Engineer: The target is a polyketide cyclase/dehydrase/lipid transport protein from Naumannella halotolerans, possibly one domain of it. The binder is a 94-residue minibinder.
Target sequence: MAHFRRLIRSDLPPATVFAAVLDLQGHTEVVPFTQSSTTDGRPVGENSELLGLTRIGPLTVRDTMTVIEFRPPGDGRAGYCLLVKTGRVVLGWIELSVSDSGLGGSVLRWEQEISISHLPRLFDPLLGPVAGLGYGFALHRLLRRAR
Starting binder: HDDDDELREAIAFLRELFREFARRHHAHVEFRVRVERDDHGRRRVRIRIHVRYRDEDGYLDTIDIDVRARGFPTGNPESVDLLRFVIVQFIDRS

A model of the two together, with the target as the first chain:
């Protein structure tokens, strides 16, 4: 089991940051070996069902999740999104918030808990924590992409 | 104790990864490992990593990682090589 939290300051507006880190096409472009989408083809929103597919050689890992809460930033309120993993292999949750840092900038808080189960010999216990770490690096790529 | 060798190799790999990150980004990195045994004598590993650095735009970025694992029962050399390959891809794209 791995838990990580990342605090990133950005000069991008909160709405831009919020949209960027939830842009699944962006995730597909910046996360190696991974394709991410909503099951209905619409942008991420409340109650969206998301599918992540990671392919490494003959191995395919399905990572599914549901958006439990979706609150874009606006009217003086911070943006907030809560995603809960719904699959049997990749477990955990993602919580993010985007607040105004003043002068038009933002503070992104990304917090995640992740674990891998049901495939004890296919995944080393370190793969889950390292993948969680690699995803943290992806956030900078997503924000740079949004500039 | 082949499990001990695999554990040491995996920890060394993670230390090298964050050392390279620290060099590339001029980051401050704290890397702490505790190896514990539960009431049944089973090995449990906790890895805590704290990173602080300034990104390309000059803003502070902090990363806090807390990993808990019940040992490395299959620290399979193929799994370590696969993990290394995946991480190198993330580093090359950062």
């Amino acid at each position: 089991m791995a838990h990580f939290r990342r605090l990133i300051r950005s000069d991008l507006p909160p709405a831009t940051v919020f949209a960027a880190v939830l842009d699944l096409q962006g995730h597909t472009e910046v996360v190696p070996f991974t394709q991410s989408s909503t099951t209905d083809g619409r942008p991420v929103g409340e109650n969206s069902e998301l599918l992540g597919l990671t392919r490494i050689g003959p191995l395919t890992v399905r990572d599914t999740m549901t958006v439990i809460e979706f609150r874009p930033p606006g009217d003086g309120r911070a943006g907030y999104c809560l995603l809960v993993k719904t699959g049997r292999v990749v477990l955990g949750w993602i919580e993010l918030s985007v607040s105004d840092s003043g002068l038009g900038g933002s503070v992104l808080r990304w917090e995640q808990e992740i674990s891998i189960s049901h495939l004890p010999r296919l995944f080393d216990p370190l793969l889950g924590p390292v993948a969680g770490l690699g995803y943290g690096f992806a956030l900078h790529r997503l924000l740079r992409r949004a500039r | 104790h082949d499990d001990d060798d695999e554990l040491r190799e995996a920890i060394a790999f993670l230390r090298e990864l964050f050392r390279e990150f620290a060099r590339r980004h001029h980051a401050h990195v704290e890397f702490r490992v505790r190896v514990e045994r539960d009431d049944h004598g089973r090995r449990r590993v906790r890895i805590r990593i704290h990173v602080r650095y300034r990104d390309e735009d000059g803003y502070l970025d902090t990363i806090d990682i807390d990993v808990r694992a019940r040992g490395f029962p299959t620290g399979n050399p193929e799994s370590v090589d696969l993990l290394r390959f995946v991480i190198v891809q993330f580093i090359d794209r950062s």
How does the starting design sit?

Analyst: Binder strand 3 runs alongside a target strand. Backbone hydrogen bonds from the binder's T62, D64, D66 and R68 meet the target's L7, R5, H3 and M1. Around that pairing, the binder's acids D55, E56, D57 and D61 face the target's basic residues R6, H140, R144 and R147. Binder helices 1 and 2 supply greasy side chains: A10 packs on the target's L126, F18 on L133, F21 on F137, and L83 on L127 and V130. All of this, structures and binding effects alike, is computed; nothing here has been measured in a laboratory.

Engineer: The first variant carries two helix 2 substitutions, S79A and Q89K. What happens?

Analyst: Computed binding stays about level, so the template is unchanged. S79 only grazes the target's D124 and L127, while A79 rests on F123. At 89, glutamine lies against the target's P32 and lysine against F33. One light contact replaces another at both positions, which may be why little changes.

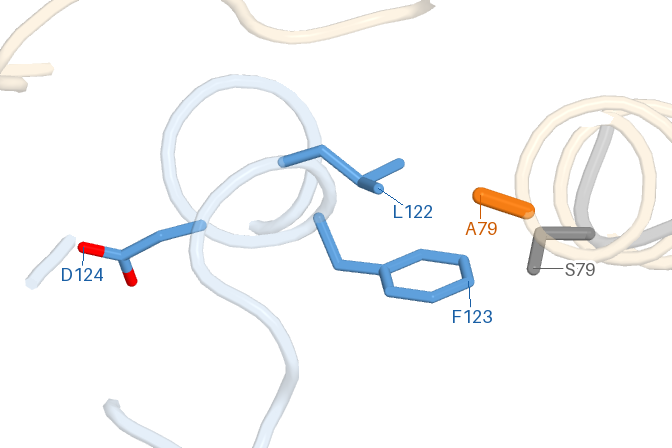
S79A in close-up, with the old side chain gray, the new one orange, and the target's L122, F123 and D124 blue. In every panel, a dashed line is a polar contact in that particular model; the description keeps to bonds found in a majority of the models.

Engineer: Next is I63L, alone, in the middle of binder strand 3.

Analyst: Computed binding goes up by a large margin, and L63 joins the template. I63 packs only on the target's R6; L63 keeps that contact and adds F4 and G132. The two side chains are equally greasy and equal in size, so the likely reason is shape: leucine branches one carbon further out and seems to fill this spot better. The gain comes even though the binder's D64 loses its salt bridge with the target's R5.

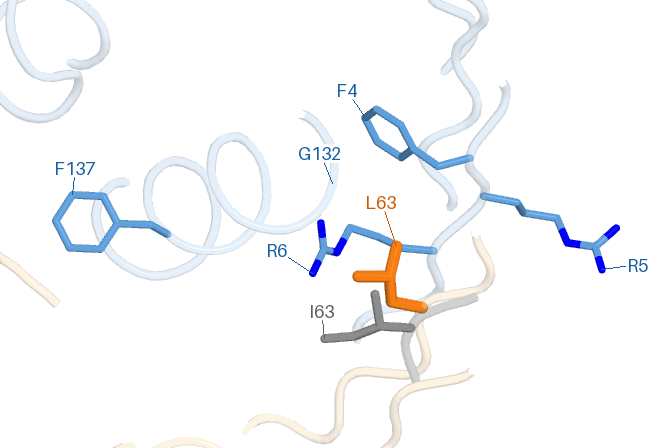
I63L in close-up, shown with the target's F4, R5, R6, G132 and F137.

Engineer: The next variant pairs T62E on strand 3 with Q89F on helix 2.

Analyst: There is no real movement in computed binding, and neither substitution is kept. E62 holds the same backbone hydrogen bond with the target's L7 that T62 makes, since that bond doesn't depend on the side chain. F89 packs on the target's P32 and F33, where Q89 has only a faint touch on F33. The contacts don't explain why this added aromatic surface brings no predicted gain.

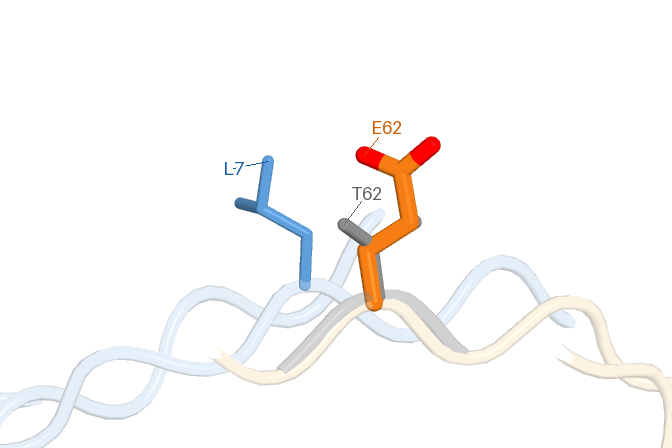
T62E in close-up, shown with the target's L7.

Engineer: Now Y59D, near the start of strand 3, together with P73A in the loop before helix 2.

Analyst: Computed binding goes up plainly, and both substitutions enter the template. Y59 packs on the target's S10, L143 and R147 and hydrogen-bonds to R147. D59 gives up the contact with L143 but forms a salt bridge with R147 and a hydrogen bond to S10. It also sits near the target's D11, a like charge that probably costs something. At 73, the proline's packing on the target's L122 disappears and alanine puts nothing steady in its place. Opposite charge at R147 is a plausible source of the gain, though the two substitutions aren't tested apart.

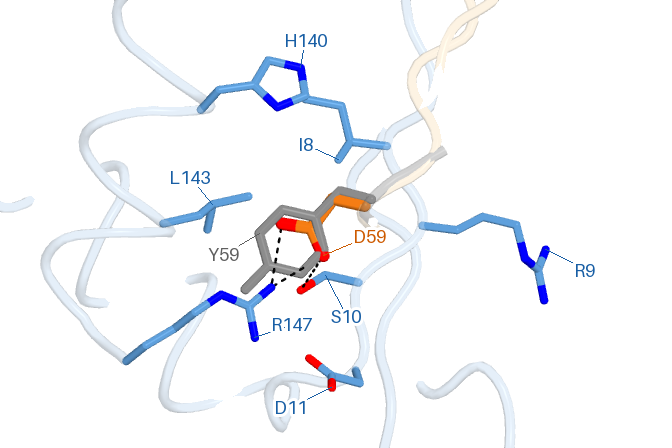
Y59D in close-up, shown with the target's I8, R9, S10, D11, H140, L143 and R147.

Engineer: Two more on strand 3: I65H and A69V.

Analyst: Computed binding goes down sharply, and the template stands. In the template, I65 packs on the target's P129 and A69 just reaches P125. With both substitutions, the model no longer settles on a reliable placement for the binder, so there are no new contacts to read. Histidine is more polar than isoleucine and may suit the greasy patch at P129 poorly, but this variant can't say which change does the harm.

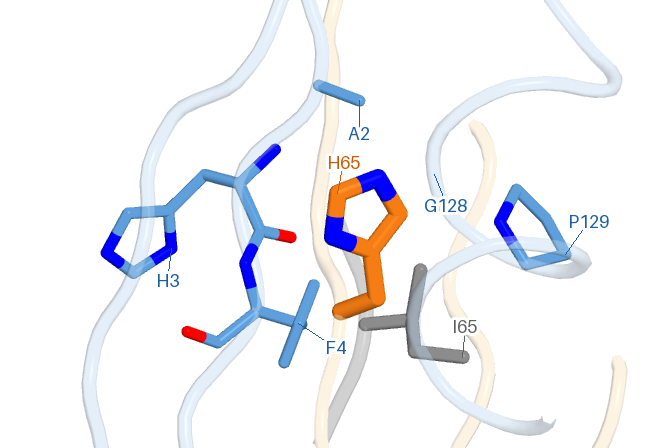
I65H laid onto the earlier design's pose, shown with the target's A2, H3, F4, G128 and P129.

Engineer: Then A69V by itself.

Analyst: Computed binding is essentially unchanged, and alanine stays. V69 packs more fully on the target's P125 than A69 does, yet that extra contact earns nothing in the prediction. The result also informs the previous variant: with A69V harmless alone, suspicion falls on I65H.

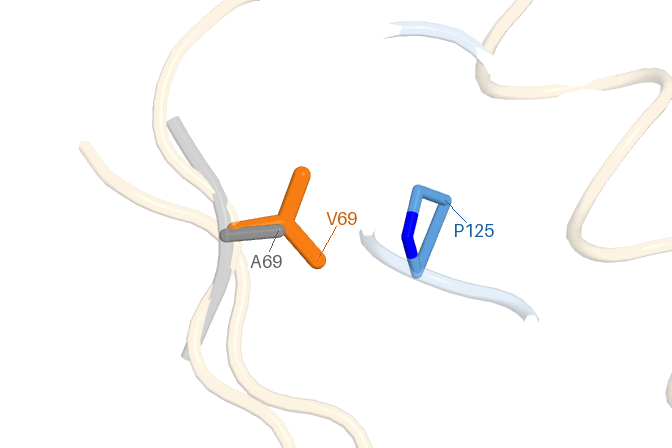
A69V in close-up, shown with the target's P125.

Engineer: Position 63 again, with L63V, alongside Q89R on helix 2.

Analyst: Computed binding goes down, and neither is carried forward. V63 keeps the target's R6 but loses F4 and G132, as might be expected of a shorter side chain. R89 finds no steady partner, whereas Q89 packs on the target's F33. The binder's D59 also loses its hydrogen bond to the target's S10. The loss belongs to the pair, since neither substitution is isolated.

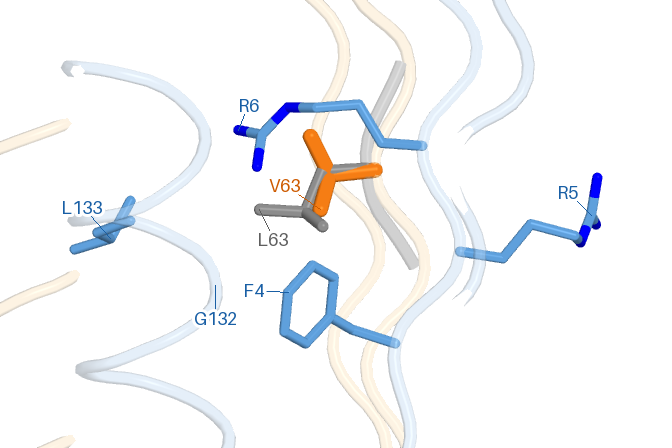
L63V in close-up, shown with the target's F4, R5, R6, G132 and L133.

Engineer: V80Y, alone on helix 2?

Analyst: This one leaves computed binding roughly where it is, and V80 remains. Valine has only slight contact with the target's F123; the larger tyrosine packs on L126 instead. Elsewhere some contacts appear, such as the binder's F13 on the target's L126, and others go, such as S94 on F137. That trade may explain the flat result.

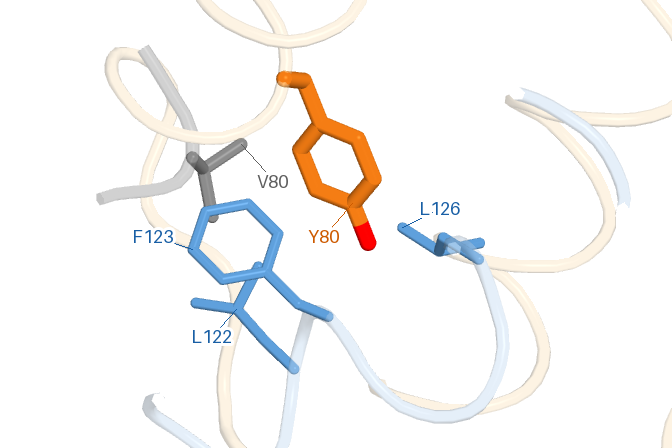
V80Y in close-up, shown with the target's L122, F123 and L126.

Engineer: A10L on helix 1 comes next, with T62E on strand 3.

Analyst: Computed binding goes up plainly, and both join the template. A10 packs on the target's L126, while the longer, greasier L10 packs on P125. The binder's F13 and F72 now cover L126. E62 again keeps the backbone hydrogen bond with the target's L7. T62E is also in an earlier variant that shows no gain, alongside Q89F, so A10L looks the likelier contributor. That remains an inference, because A10L is never tried alone.

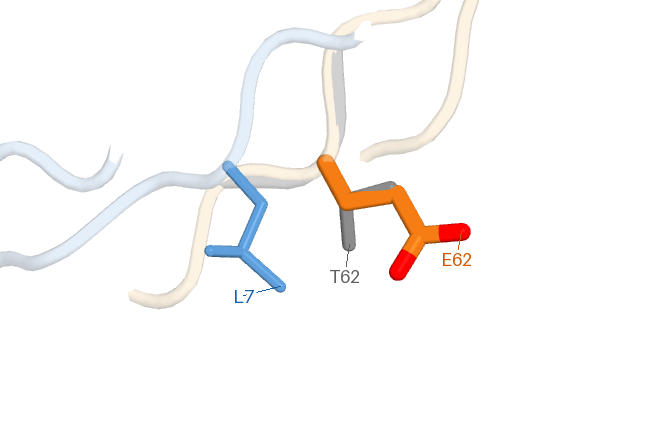
T62E in close-up, shown with the target's L7.

Engineer: What about D59Q on strand 3 with F72Y in the loop before helix 2?

Analyst: Computed binding goes down, so D59 and F72 stay. Q59 hydrogen-bonds to the target's S10 and R147, but being neutral it can't keep the salt bridge that D59 has with R147. Y72 leaves the target's L126 and packs on R121. Losing the charge pair is a reasonable suspect, but the change at 72 could share the blame.

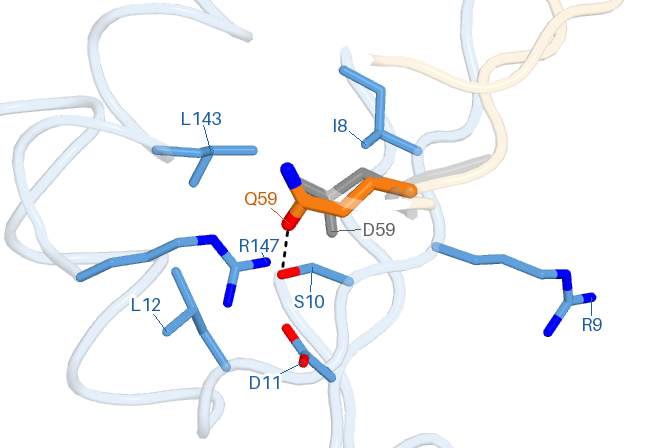
D59Q in close-up, shown with the target's I8, R9, S10, D11, L12, L143 and R147.

Engineer: L63I, on its own?

Analyst: Computed binding goes down sharply, and L63 stays. I63 packs on the target's R6 alone, without the F4 and G132 contacts that leucine makes. Further off, the binder's D57 loses its salt bridge with the target's R144, and Y53 its packing on H140. As this is a single substitution, the loss can be assigned to it, and it again points to side-chain shape rather than greasiness.

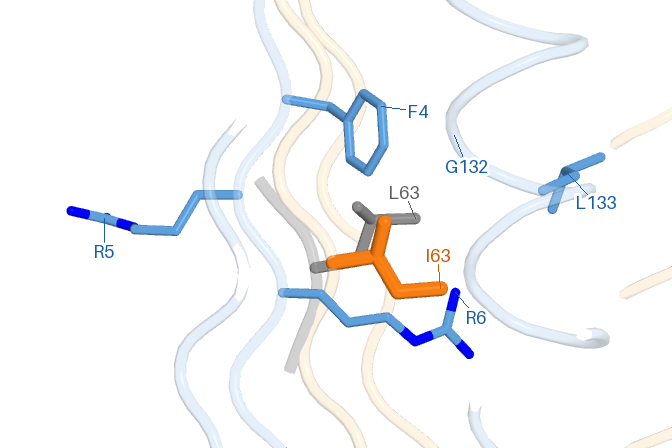
L63I in close-up, shown with the target's F4, R5, R6, G132 and L133.

Engineer: F18H on helix 1 and D61E on strand 3, together.

Analyst: A large drop in computed binding, and the template holds. Before the change, F18 packs on the target's P129 and L133, while D61 forms a salt bridge with R6, hydrogen-bonds to H140 and packs on I8. Afterwards the model gives no trustworthy placement. Histidine is a more polar fit for a greasy site, and glutamate keeps the charge but is longer than aspartate. Either could matter, and the pair doesn't separate them.

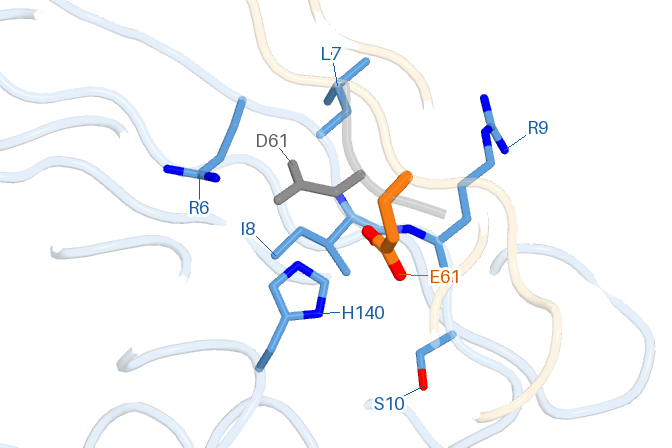
D61E laid onto the earlier design's pose, shown with the target's R6, L7, I8, R9, S10 and H140.

Engineer: Y53L on strand 2, with I65S on strand 3.

Analyst: Computed binding falls a long way, and neither is adopted. Y53 hydrogen-bonds to the target's H140 and packs on it; leucine can't make a side-chain hydrogen bond. I65 packs on the target's G128 and P129, and serine is smaller and more polar. The predicted pose becomes unreliable, so the contributions can't be split.

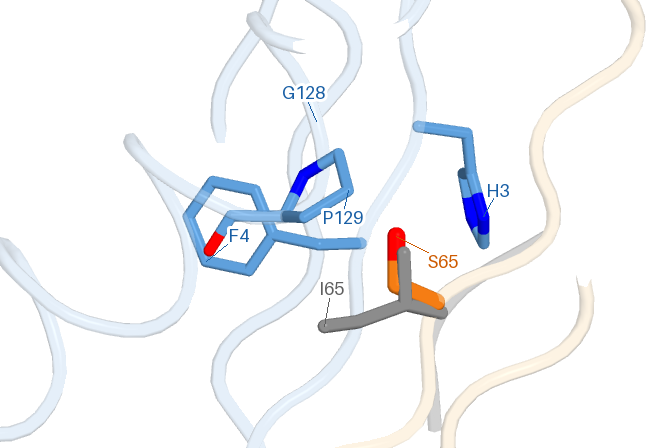
I65S in close-up, shown with the target's H3, F4, G128 and P129.

Engineer: D59S and L63F, both on strand 3.

Analyst: Computed binding goes down heavily, and the template is kept. S59 lacks the charge that D59 uses to pair with the target's R147. F63 is bulkier than the leucine that packs on the target's F4, R6 and G132. With no dependable pose, how much each contributes stays open.

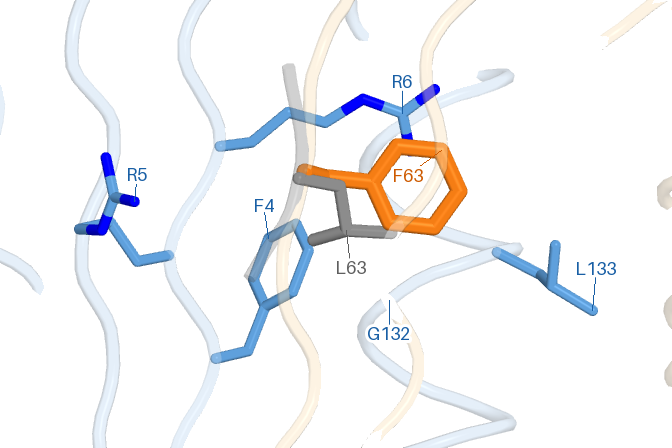
L63F in close-up, shown with the target's F4, R5, R6, G132 and L133.

Engineer: F13Y on helix 1, with L63V on strand 3.

Analyst: Again computed binding drops far, and both are left out. The binder shifts on the target. Y13 loses F13's packing on L126, and V63 holds F4 and R6 but not G132. Helix 1 also loses L10 on P125, L14 on P129 and L17 on L133. Tyrosine's added polarity may suit L126 poorly, but the shift can't be pinned on one substitution.

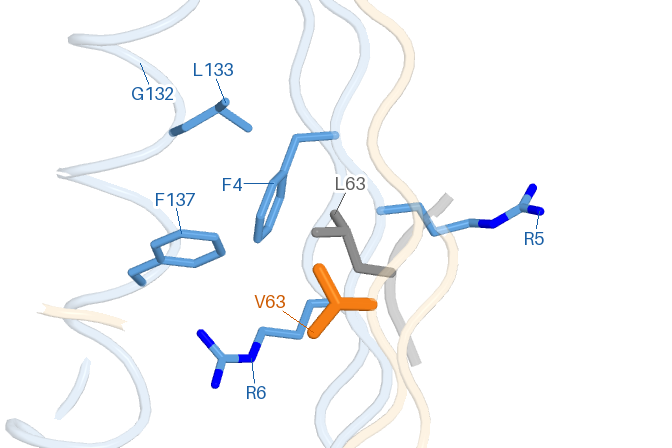
L63V in close-up, shown with the target's F4, R5, R6, G132, L133 and F137.

Engineer: F18R on helix 1, with F90L on helix 2.

Analyst: Computed binding goes down sharply here too, with no confident placement, and the template is unchanged. F18 packs on the target's P129 and L133, a greasy site where arginine's charge is probably unwelcome. F90 packs on the target's G134 and F137; leucine is still greasy but not aromatic. The two effects aren't separated.

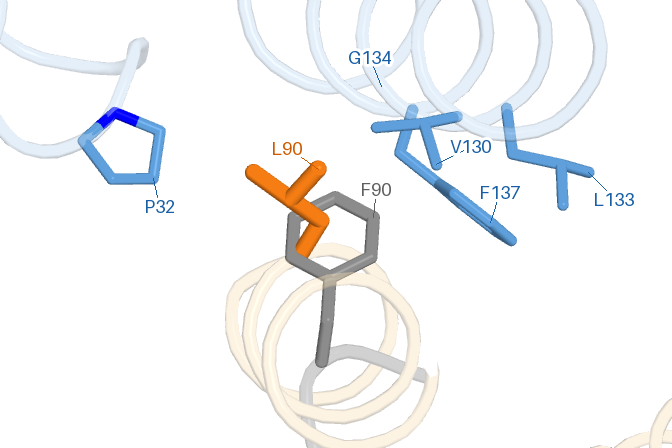
F90L in close-up, shown with the target's P32, V130, L133, G134 and F137.

Engineer: Which design finishes as the best?

Analyst: The template with A10L, Y59D, T62E, I63L and P73A, whose computed binding is far above the starting design's.
Final binder: HDDDDELRELIAFLRELFREFARRHHAHVEFRVRVERDDHGRRRVRIRIHVRYRDEDGDLDELDIDVRARGFATGNPESVDLLRFVIVQFIDRS

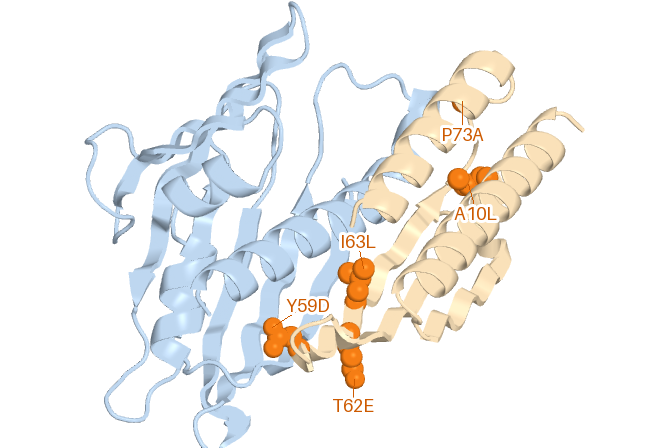
The whole final complex, with the target pale blue, the binder pale orange, and the side chains that differ from the start as orange spheres.

Engineer: So what does this target want from a binder?

Analyst: The predictions favor three things. The first is a well-paired strand 3 with leucine at 63, against the target's F4, R6 and G132. Isoleucine is clearly worse there, and valine and phenylalanine appear only in variants that lose.

The second is acid facing the target's basic residues: D59 toward R147, D61 toward R6, and E56 and D57 toward R144 and R147. Neutral replacements at 59 fall in both variants that carry them, though always with a partner substitution.

The third is a greasy face toward the target's P125, L126, P129, L133 and F137, supplied by L10, F13, F18, I65 and F90. Polar or charged side chains at 18 and 65 are best avoided, with some doubt, since each is tried only in a pair. Positions 69 and 80 look tolerant, and extra contact there brings no predicted gain.